Substitutions in a minibinder against a Rhodococcus restriction endonuclease

The starting design is a 71-residue minibinder that lays its first and third helices and its C-terminal loop against a largely helical face of a restriction endonuclease from an unclassified Rhodococcus. The target sequence may be one domain of the enzyme. All structures and binding effects described here are computed, and none is measured.

Target sequence: MGAKPKTIQSYREAELNAVRQIVELGRADVKATPIGADYGIDLVGDNLIGQVKWQVAKISRPALQRLFGSRGAHAHLMLFFSKSEYTLQAVAYADSVGMCLFLYDKVGTLRPANPLAAEFFTGLKKAKGDERRAADERRAAKLEKHRQKMLAQHRAEDEHQLKSQSGELDT

Starting design: MITEEEYLFKVEPLAVTYKDDPELLKKFKEYQKKQFEENKEEVNKAPKVIDLMLKYQQEFEKENGLPPDDY

Backbone model:
Amino acid sequence: MGAKPKTIQSYREAELNAVRQIVELGRADVKATPIGADYGIDLVGDNLIGQVKWQVAKISRPALQRLFGSRGAHAHLMLFFSKSEYTLQAVAYADSVGMCLFLYDKVGTLRPANPLAAEFFTGLKKAKGDERRAADERRAAKLEKHRQKMLAQHRAEDEHQLKSQSGELDT
Amino acid sequence: MITEEEYLFKVEPLAVTYKDDPELLKKFKEYQKKQFEENKEEVNKAPKVIDLMLKYQQEFEKENGLPPDDY
Repeated sequence: MGAKPKTIQSYREAELNAVRQIVELGRADVKATPIGADYGIDLVGDNLIGQVKWQVAKISRPALQRLFGSRGAHAHLMLFFSKSEYTLQAVAYADSVGMCLFLYDKVGTLRPANPLAAEFFTGLKKAKGDERRAADERRAAKLEKHRQKMLAQHRAEDEHQLKSQSGELDT
Repeated sequence: MITEEEYLFKVEPLAVTYKDDPELLKKFKEYQKKQFEENKEEVNKAPKVIDLMLKYQQEFEKENGLPPDDY
């Protein structure tokens, strides 16, 4: 009847929304960190960490530096998600360290906030489309194989019947 | 508990801020090393060393006349 509002109403919902959308784009390895786990990292994946901020104040450079400092010795792809805009210094820092910045609206729709995030977002969408196309091609190939097998059986049955009828005529 | 080597390694993510200004970068790293040496008890008691290091970075930037991050 009326539309059901699906707005983000908590910090945890914002975290889960970010995870869900990244997973839906093809990074099925990404998971939210447990409640009470390592603070400052809200999502993890294979060589990937991220943080989600649900706040009114703009995201300043120190917030991004905390995420970068938390990534440890391994090279991690870093994703940052915010309800509010980023300061100019924050964006410059993200670009210099290779951090993907995203914004999300009240219903959780992501949009990239820097060029690297745009490339990541576009790249995931392309990869997902390629995977779907490849899966469709595999499915079609399996169906064609089956069809050819059935046709071969039908031809073999027809030949068997013809030989049986021919044998009878040869008496 | 944190060693000087570990502390200085953790400075690198903050130091990237000054990568295009070698003089400022050098000053920043020296400043952070000085804060570690002079404040070892505070560093070892800090629940999150990164927050303390960011505080030192803010102080460094004030002392060197750098603009605040507020826009």

In the binder's first helix, Pro13 rests against target Phe68 and Gly69, Val16 against target Tyr93 and Val97, and Thr17 beside target Arg61 and Gln65. The third helix runs along target Pro62, Gln65 and Arg66, with acidic side chains facing the target's Arg61 and Arg66. The C-terminal loop reaches target Ser60, Arg61 and Thr87 to Gln89. Each mutant is made from, and compared with, the best design so far.

Mutant 1. Leu54, in the binder's third helix, changes to Pro. The leucine lies against target Pro62, Gln65 and Arg66. If the binder takes on this substitution, its predicted engagement with the target is greatly impaired. The mutant cannot be placed reliably on the target. Proline lacks a backbone NH, so it probably distorts the helix as well as giving up leucine's nonpolar surface. Leu54 stays.

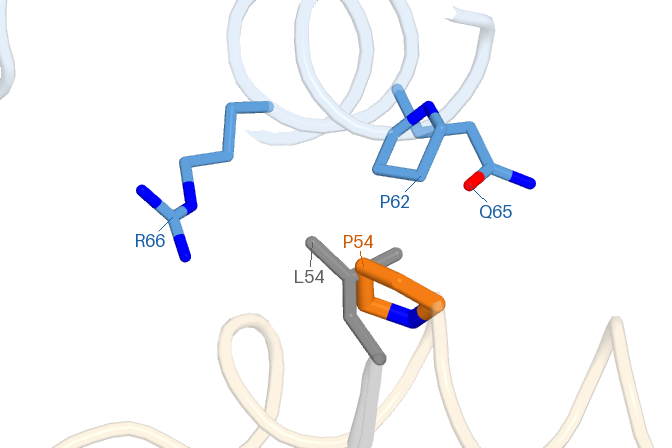
Leu54 to Pro beside target Pro62, Gln65 and Arg66, with the old side chain in gray, the new one in orange and target residues in blue. The close-ups each come from a single predicted structure, whose polar contacts are dashed; the discussion ignores those that don't recur across predictions.

Mutant 2. Leu54 changes to Tyr, and binder Glu61, which forms a salt bridge with target Arg61, changes to Lys. Predicted binding strength is far lower than for the best design so far, and no dependable arrangement of the complex emerges. Tyrosine may be too bulky for the leucine's place, and lysine would set a positive charge against an arginine, but the two effects cannot be separated. Neither is kept.

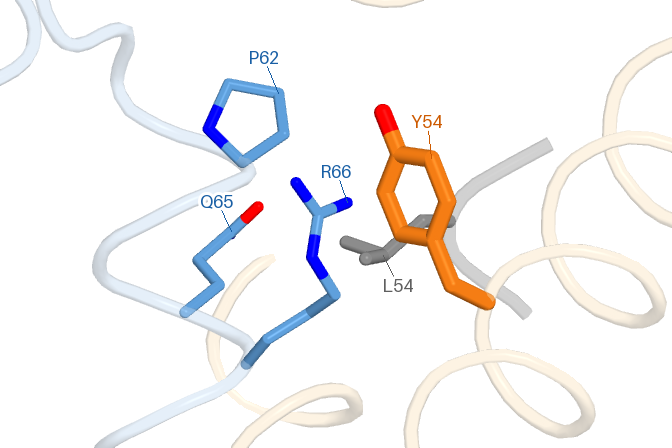
Leu54 to Tyr, with target Pro62, Gln65 and Arg66.

Mutant 3. Thr17 changes to Ile and Ile50 to Leu. The threonine touches target Arg61 and hydrogen-bonds to target Gln65, while the isoleucine leans on target Arg66. With both engineered in, the binder is expected to be a looser partner, and its position is uncertain. Isoleucine at 17 may lose the hydrogen bond without reaching enough new surface to compensate, although the pair does not isolate this. Both are dropped.

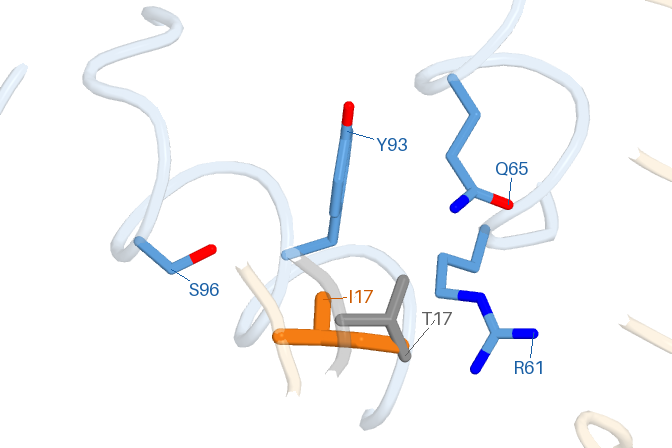
Thr17 to Ile, with target Arg61, Gln65, Tyr93 and Ser96.

Mutant 4. Pro13 changes to Tyr and Leu54 to Val. The proline sits against target Phe68 and Gly69, and its backbone hydrogen-bonds to target Tyr93; the leucine covers target Pro62, Gln65 and Arg66. The pair weakens predicted binding and leaves the docking unresolved. A large ring may not fit where proline approaches the target helix, and valine is shorter than leucine and less suited to a helix. Either could be responsible, and the starting design remains the best so far.

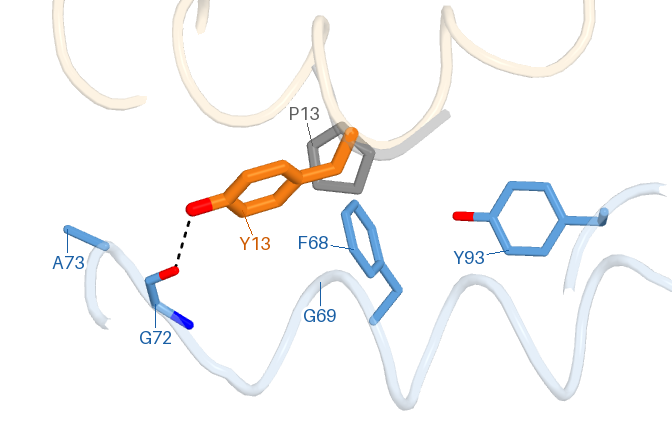
Pro13 to Tyr, with target Phe68, Gly69, Gly72, Ala73 and Tyr93.

Mutant 5. Pro67, in the binder's C-terminal loop, changes to Thr. The proline only grazes target Gln89. According to the prediction, the binder is about as good at holding the target as before. Threonine makes the same marginal contact, and binder Asp69 settles against target Thr87. This side chain appears to contribute little, and Pro67 is retained.

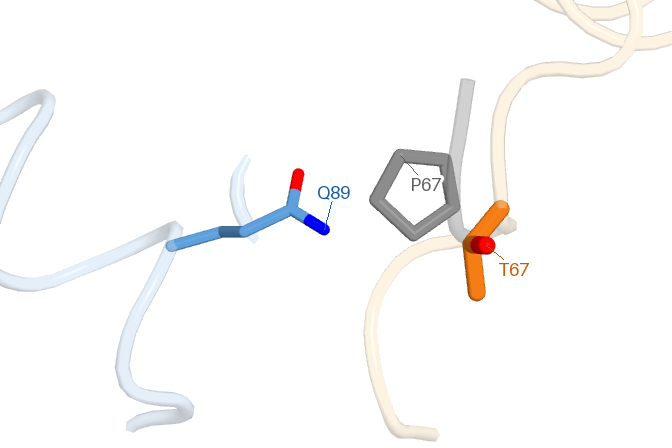
Pro67 to Thr, with target Gln89.

Mutant 6. Asp51, in the third helix, changes to Glu. The aspartate forms a salt bridge with target Arg66. Upon this substitution, the complex is predicted to form more readily. Glutamate preserves the bridge, and binder Lys19 gains a hydrogen bond to the backbone of target Ser96. The extra methylene may allow a more relaxed ion pair, and glutamate also favors helices more than aspartate does. This mutant becomes the best design so far.

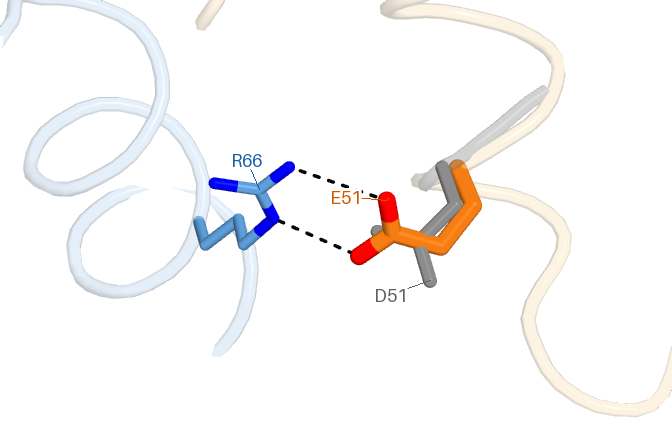
Asp51 to Glu, with target Arg66.

Mutant 7. Leu14, which rests against target Gln65 from the first helix, changes to Glu. If the binder takes this on, its modelled engagement with the target is impaired. The glutamate touches and hydrogen-bonds to target Gln65 and Tyr93, and binder Val16 meets target Ser96. However, binder Pro13 loses target Gly69 and its backbone bond to Tyr93, and Val16 loses target Val97. The new polar contacts seem to come at the cost of the helix's existing fit. The substitution is discarded.

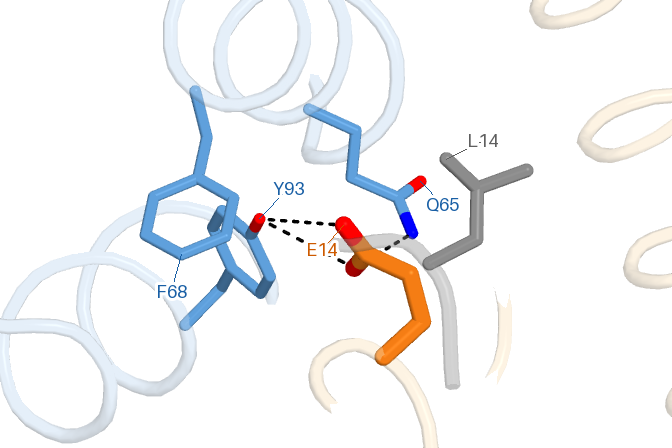
Leu14 to Glu, with target Gln65, Phe68 and Tyr93.

Mutant 8. Leu14, against target Gln65, changes to Thr, and Met53, a third-helix residue with no lasting target contact, changes to Ala. Computed binding strength is higher than for the best design so far. Thr14 only brushes Gln65, and Ala53 remains out of contact. Binder Glu12, however, gains a salt bridge with target Arg71, and Pro13 now lies against target Gln65 and hydrogen-bonds to it through the backbone. Smaller side chains may let the first helix seat differently, though neither can be credited alone. Both are carried forward.

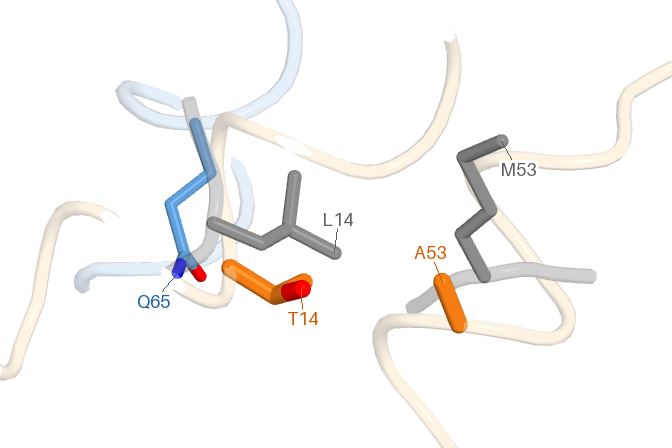
Leu14 to Thr and Met53 to Ala, with target Gln65.

Mutant 9. The binder's last residue, Tyr71, changes to Phe. At this stage the tyrosine makes only glancing contact with target Thr87. The target is expected to find the mutant an essentially unchanged partner. Phenylalanine skims target Lys58 and Thr87, suggesting that the hydroxyl matters little. Tyr71 stays.

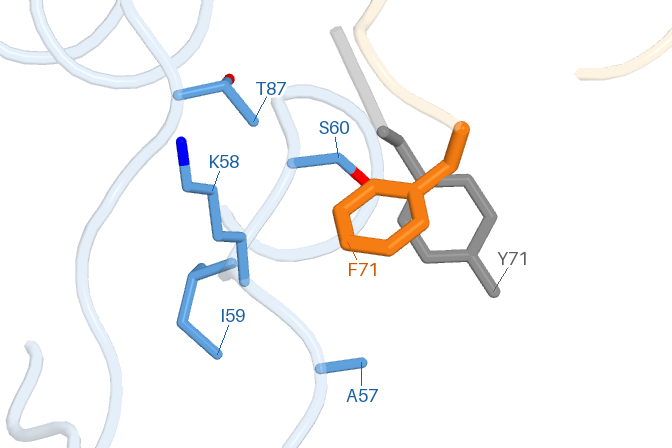
Tyr71 to Phe, with target Ala57 to Ser60 and Thr87.

Mutant 10. Binder Glu61, the partner of target Arg61, changes to Ser, and Asp69 to Pro. The aspartate nestles among target Ser60, Arg61 and Gln89, hydrogen-bonding to the Arg61 backbone and to Thr87. The pair sharply weakens predicted binding, and no trustworthy placement is found. Serine cannot form the salt bridge and proline cannot supply the carboxylate's hydrogen bonds, so either loss could explain the result. Neither is adopted.

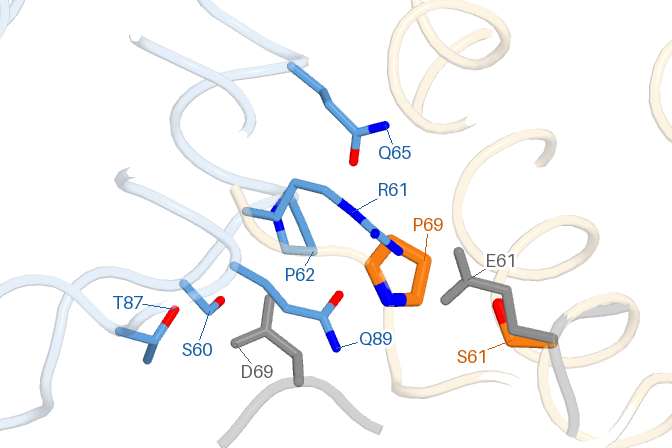
Asp69 to Pro and Glu61 to Ser, overlaid on the earlier design's pose, with target Ser60, Arg61, Pro62, Gln65, Thr87 and Gln89.

Mutant 11. Val16, now against target Phe68 and Tyr93, changes to Trp, and Asp69, bonded to target Arg61 and Thr87, changes to Glu. According to the prediction, the binder is much worse at holding the target, with no well-defined binding position. Tryptophan may crowd the aromatic patch, or glutamate may overshoot hydrogen bonds that suit the shorter acid. Both are set aside.

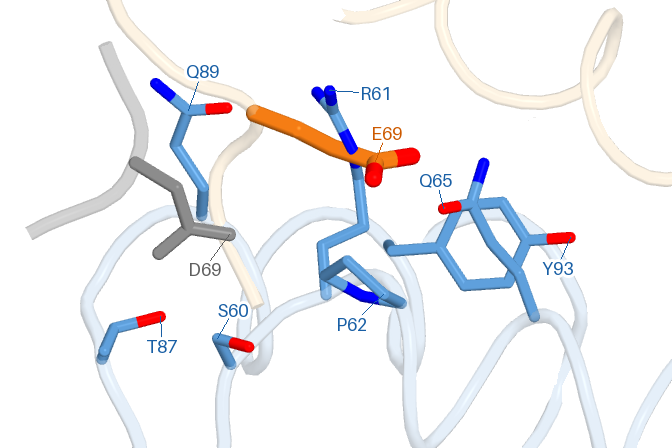
Asp69 to Glu, overlaid on the earlier design's pose, with target Ser60, Arg61, Pro62, Gln65, Thr87, Gln89 and Tyr93.

Mutant 12. Glu51 changes to Leu. The glutamate both lies along target Arg66 and forms a salt bridge with it. Upon this substitution, the modelled complex forms far less readily. Leucine still touches the arginine but cannot pair with its charge. Together with mutant 6, this suggests that the position needs a carboxylate and that nonpolar contact is not enough. Glu51 stays.

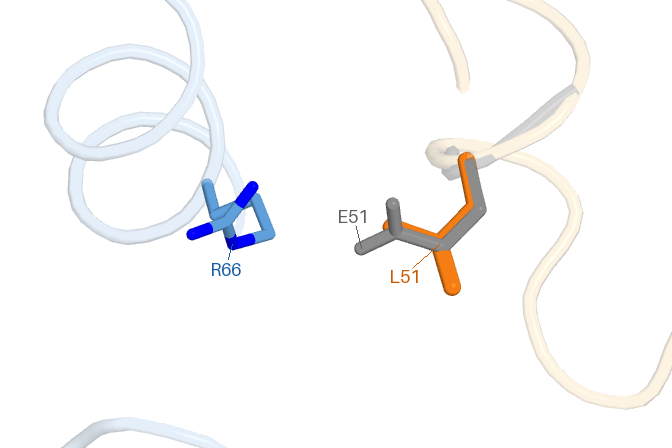
Glu51 to Leu, with target Arg66.

Mutant 13. Lys19, in the loop after the first helix, changes to Pro, and binder Tyr71 to Glu. The lysine touches target Ser96 and hydrogen-bonds to its backbone; the tyrosine grazes target Thr87. With both, predicted engagement is severely impaired, and the binder's location is unclear. Proline would remove the hydrogen bond and constrain the loop, but replacing the terminal ring with an acid may also contribute. Neither is kept.

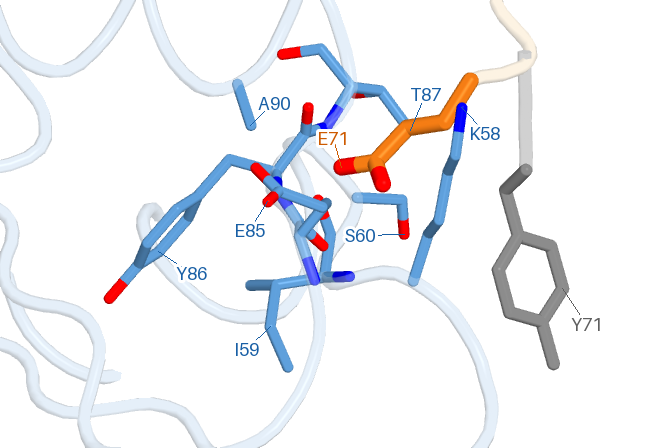
Tyr71 to Glu, overlaid on the earlier design's pose, with target Lys58 to Ser60, Glu85 to Thr87 and Ala90.

Mutant 14. Asp70, a loop residue in slight contact with target Thr87, changes to Glu. Predicted binding strength is about level with the best design so far. Glutamate makes the same light contact, so the length of this acid seems unimportant. Asp70 is retained.

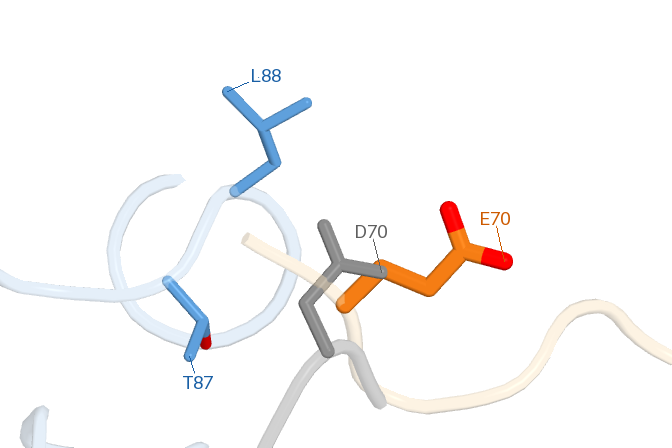
Asp70 to Glu, with target Thr87 and Leu88.

Mutant 15. Thr17 changes to Trp and Ile50 to Leu. The threonine now touches target Arg61 and Tyr93 and hydrogen-bonds to Gln65, while the isoleucine has no persistent target contact. With both engineered in, the binder is expected to be a tighter partner. Tryptophan gives up the hydrogen bond but spreads across target Arg61, Gln89, Ala92 and Tyr93, and Leu50 skims target Gln65, Arg66 and Gly69. Binder Asp69 gains contact with target Thr87, while Val16 loses target Phe68 and Leu54 loses target Pro62. The broad indole ring is the likelier source of the gain, since Leu50 also appeared in mutant 3, but the different backgrounds prevent a firm assignment. Both are carried forward.

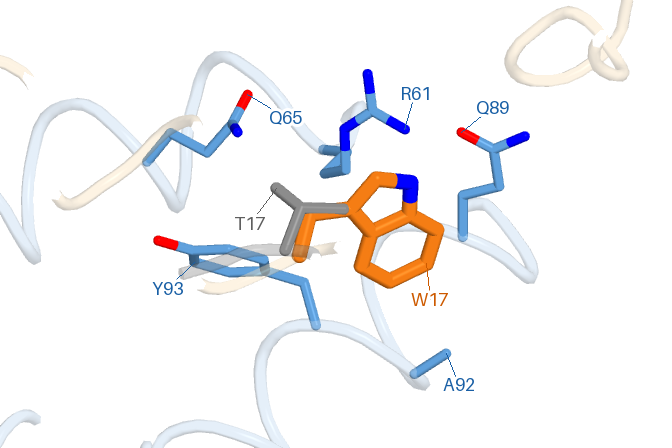
Thr17 to Trp, with target Arg61, Gln65, Gln89, Ala92 and Tyr93.

Mutant 16. Binder Glu61 changes to Tyr and Asp69 to Phe. The glutamate pairs with target Arg61, and the aspartate sits among target Ser60, Thr87 and Gln89, bonded to Thr87 and the Arg61 backbone. The pair greatly weakens computed binding, and the complex cannot be modelled with confidence. Aromatic rings probably cannot stand in for the acids around this arginine, although their separate effects are unknown. Both acids stay.

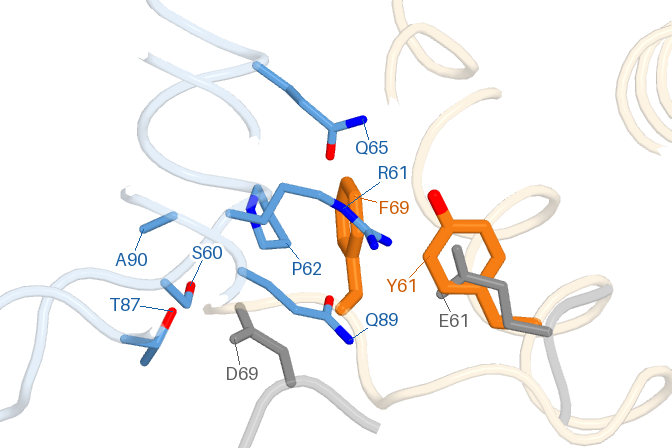
Asp69 to Phe and Glu61 to Tyr, overlaid on the earlier design's pose, with target Ser60, Arg61, Pro62, Gln65, Thr87, Gln89 and Ala90.

Mutant 17. Thr14, which brushes target Gln65, changes to Asn, and Asp70, now resting on target Thr87, changes to Ala. According to the prediction, the binder is far worse at holding the target. Both new residues make only faint contact with the same partners. The bridge from binder Glu12 to target Arg71 disappears, as do Pro13's contacts with target Gln65. These are the contacts gained in mutant 8, which hints that position 14 influences how the helix seats, though Ala70 may share the blame. Neither is adopted.

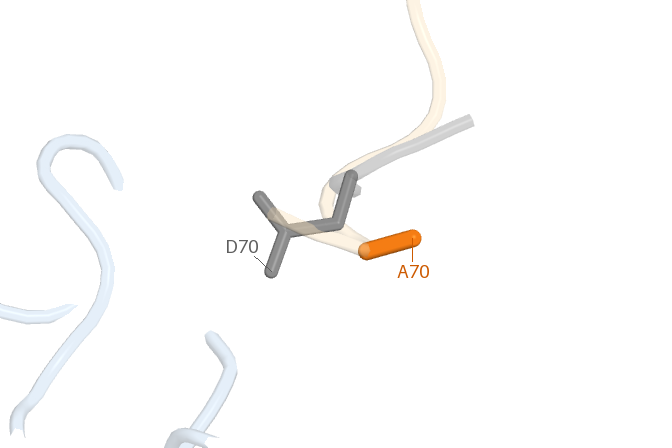
Asp70 to Ala, with the old binder overlaid on the new pose and no target residue near enough to be drawn.

Mutant 18. Gln57, which hydrogen-bonds from the third helix to target Gln65, changes to Asn. Pro67, whose backbone now bonds to target Gln89, changes to Ala. Upon these substitutions, the complex is predicted to form much less readily, and its geometry is uncertain. Asparagine may be too short to reach Gln65. The earlier tolerance of threonine at 67 points toward position 57, but alanine could still loosen the loop. Both are dropped.

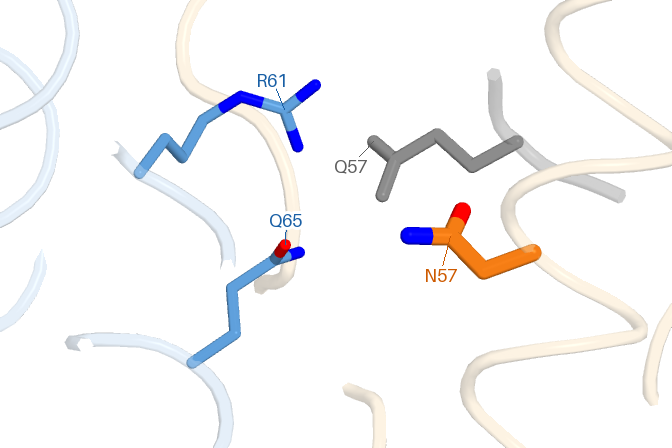
Gln57 to Asn, with target Arg61 and Gln65.

The best design overall is mutant 15, which carries Leu14 to Thr, Thr17 to Trp, Ile50 to Leu, Asp51 to Glu and Met53 to Ala. Its interface is modelled with confidence, and it is predicted to bind far better than the starting design.

Final design: MITEEEYLFKVEPTAVWYKDDPELLKKFKEYQKKQFEENKEEVNKAPKVLELALKYQQEFEKENGLPPDDY

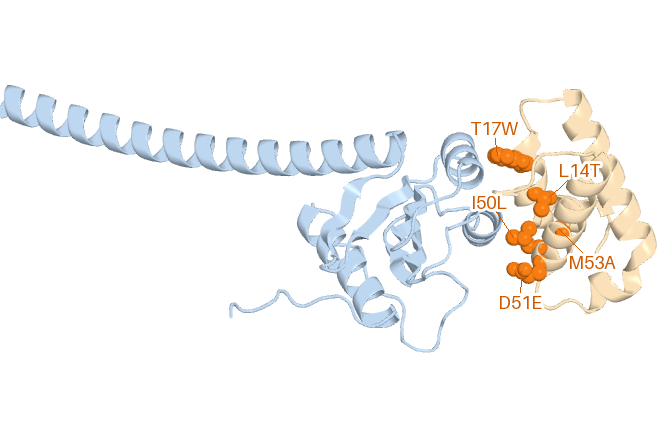
The final complex, with the target in pale blue, the binder in pale orange and the side chains that differ from the start as orange spheres.

The predictions favor a binder that meets this target's arginines with acids: Glu12 for target Arg71, Glu51 for target Arg66 and Glu61 for target Arg61. The evidence is clearest at 51, where glutamate surpasses aspartate and leucine does poorly. On the first helix, they favor compact Pro13 and Val16 against target Phe68, Tyr93 and Val97, threonine at 14, a broad aromatic at 17 between target Arg61 and Tyr93, and Lys19 reaching target Ser96. On the third helix, Leu54 covers target Gln65 and Arg66, and Gln57 supplies a hydrogen bond to Gln65. In the C-terminal loop, Asp69 bonds to target Thr87 and the Arg61 backbone, while Thr67, Glu70 and Phe71 are each tolerated without benefit.

The predictions argue directly against proline at 54, a nonpolar residue at 51 and glutamate at 14. They also discourage replacing Glu61 or Asp69, enlarging 13 or 16, resizing 54 and shortening 57, although those cautions rest on paired substitutions.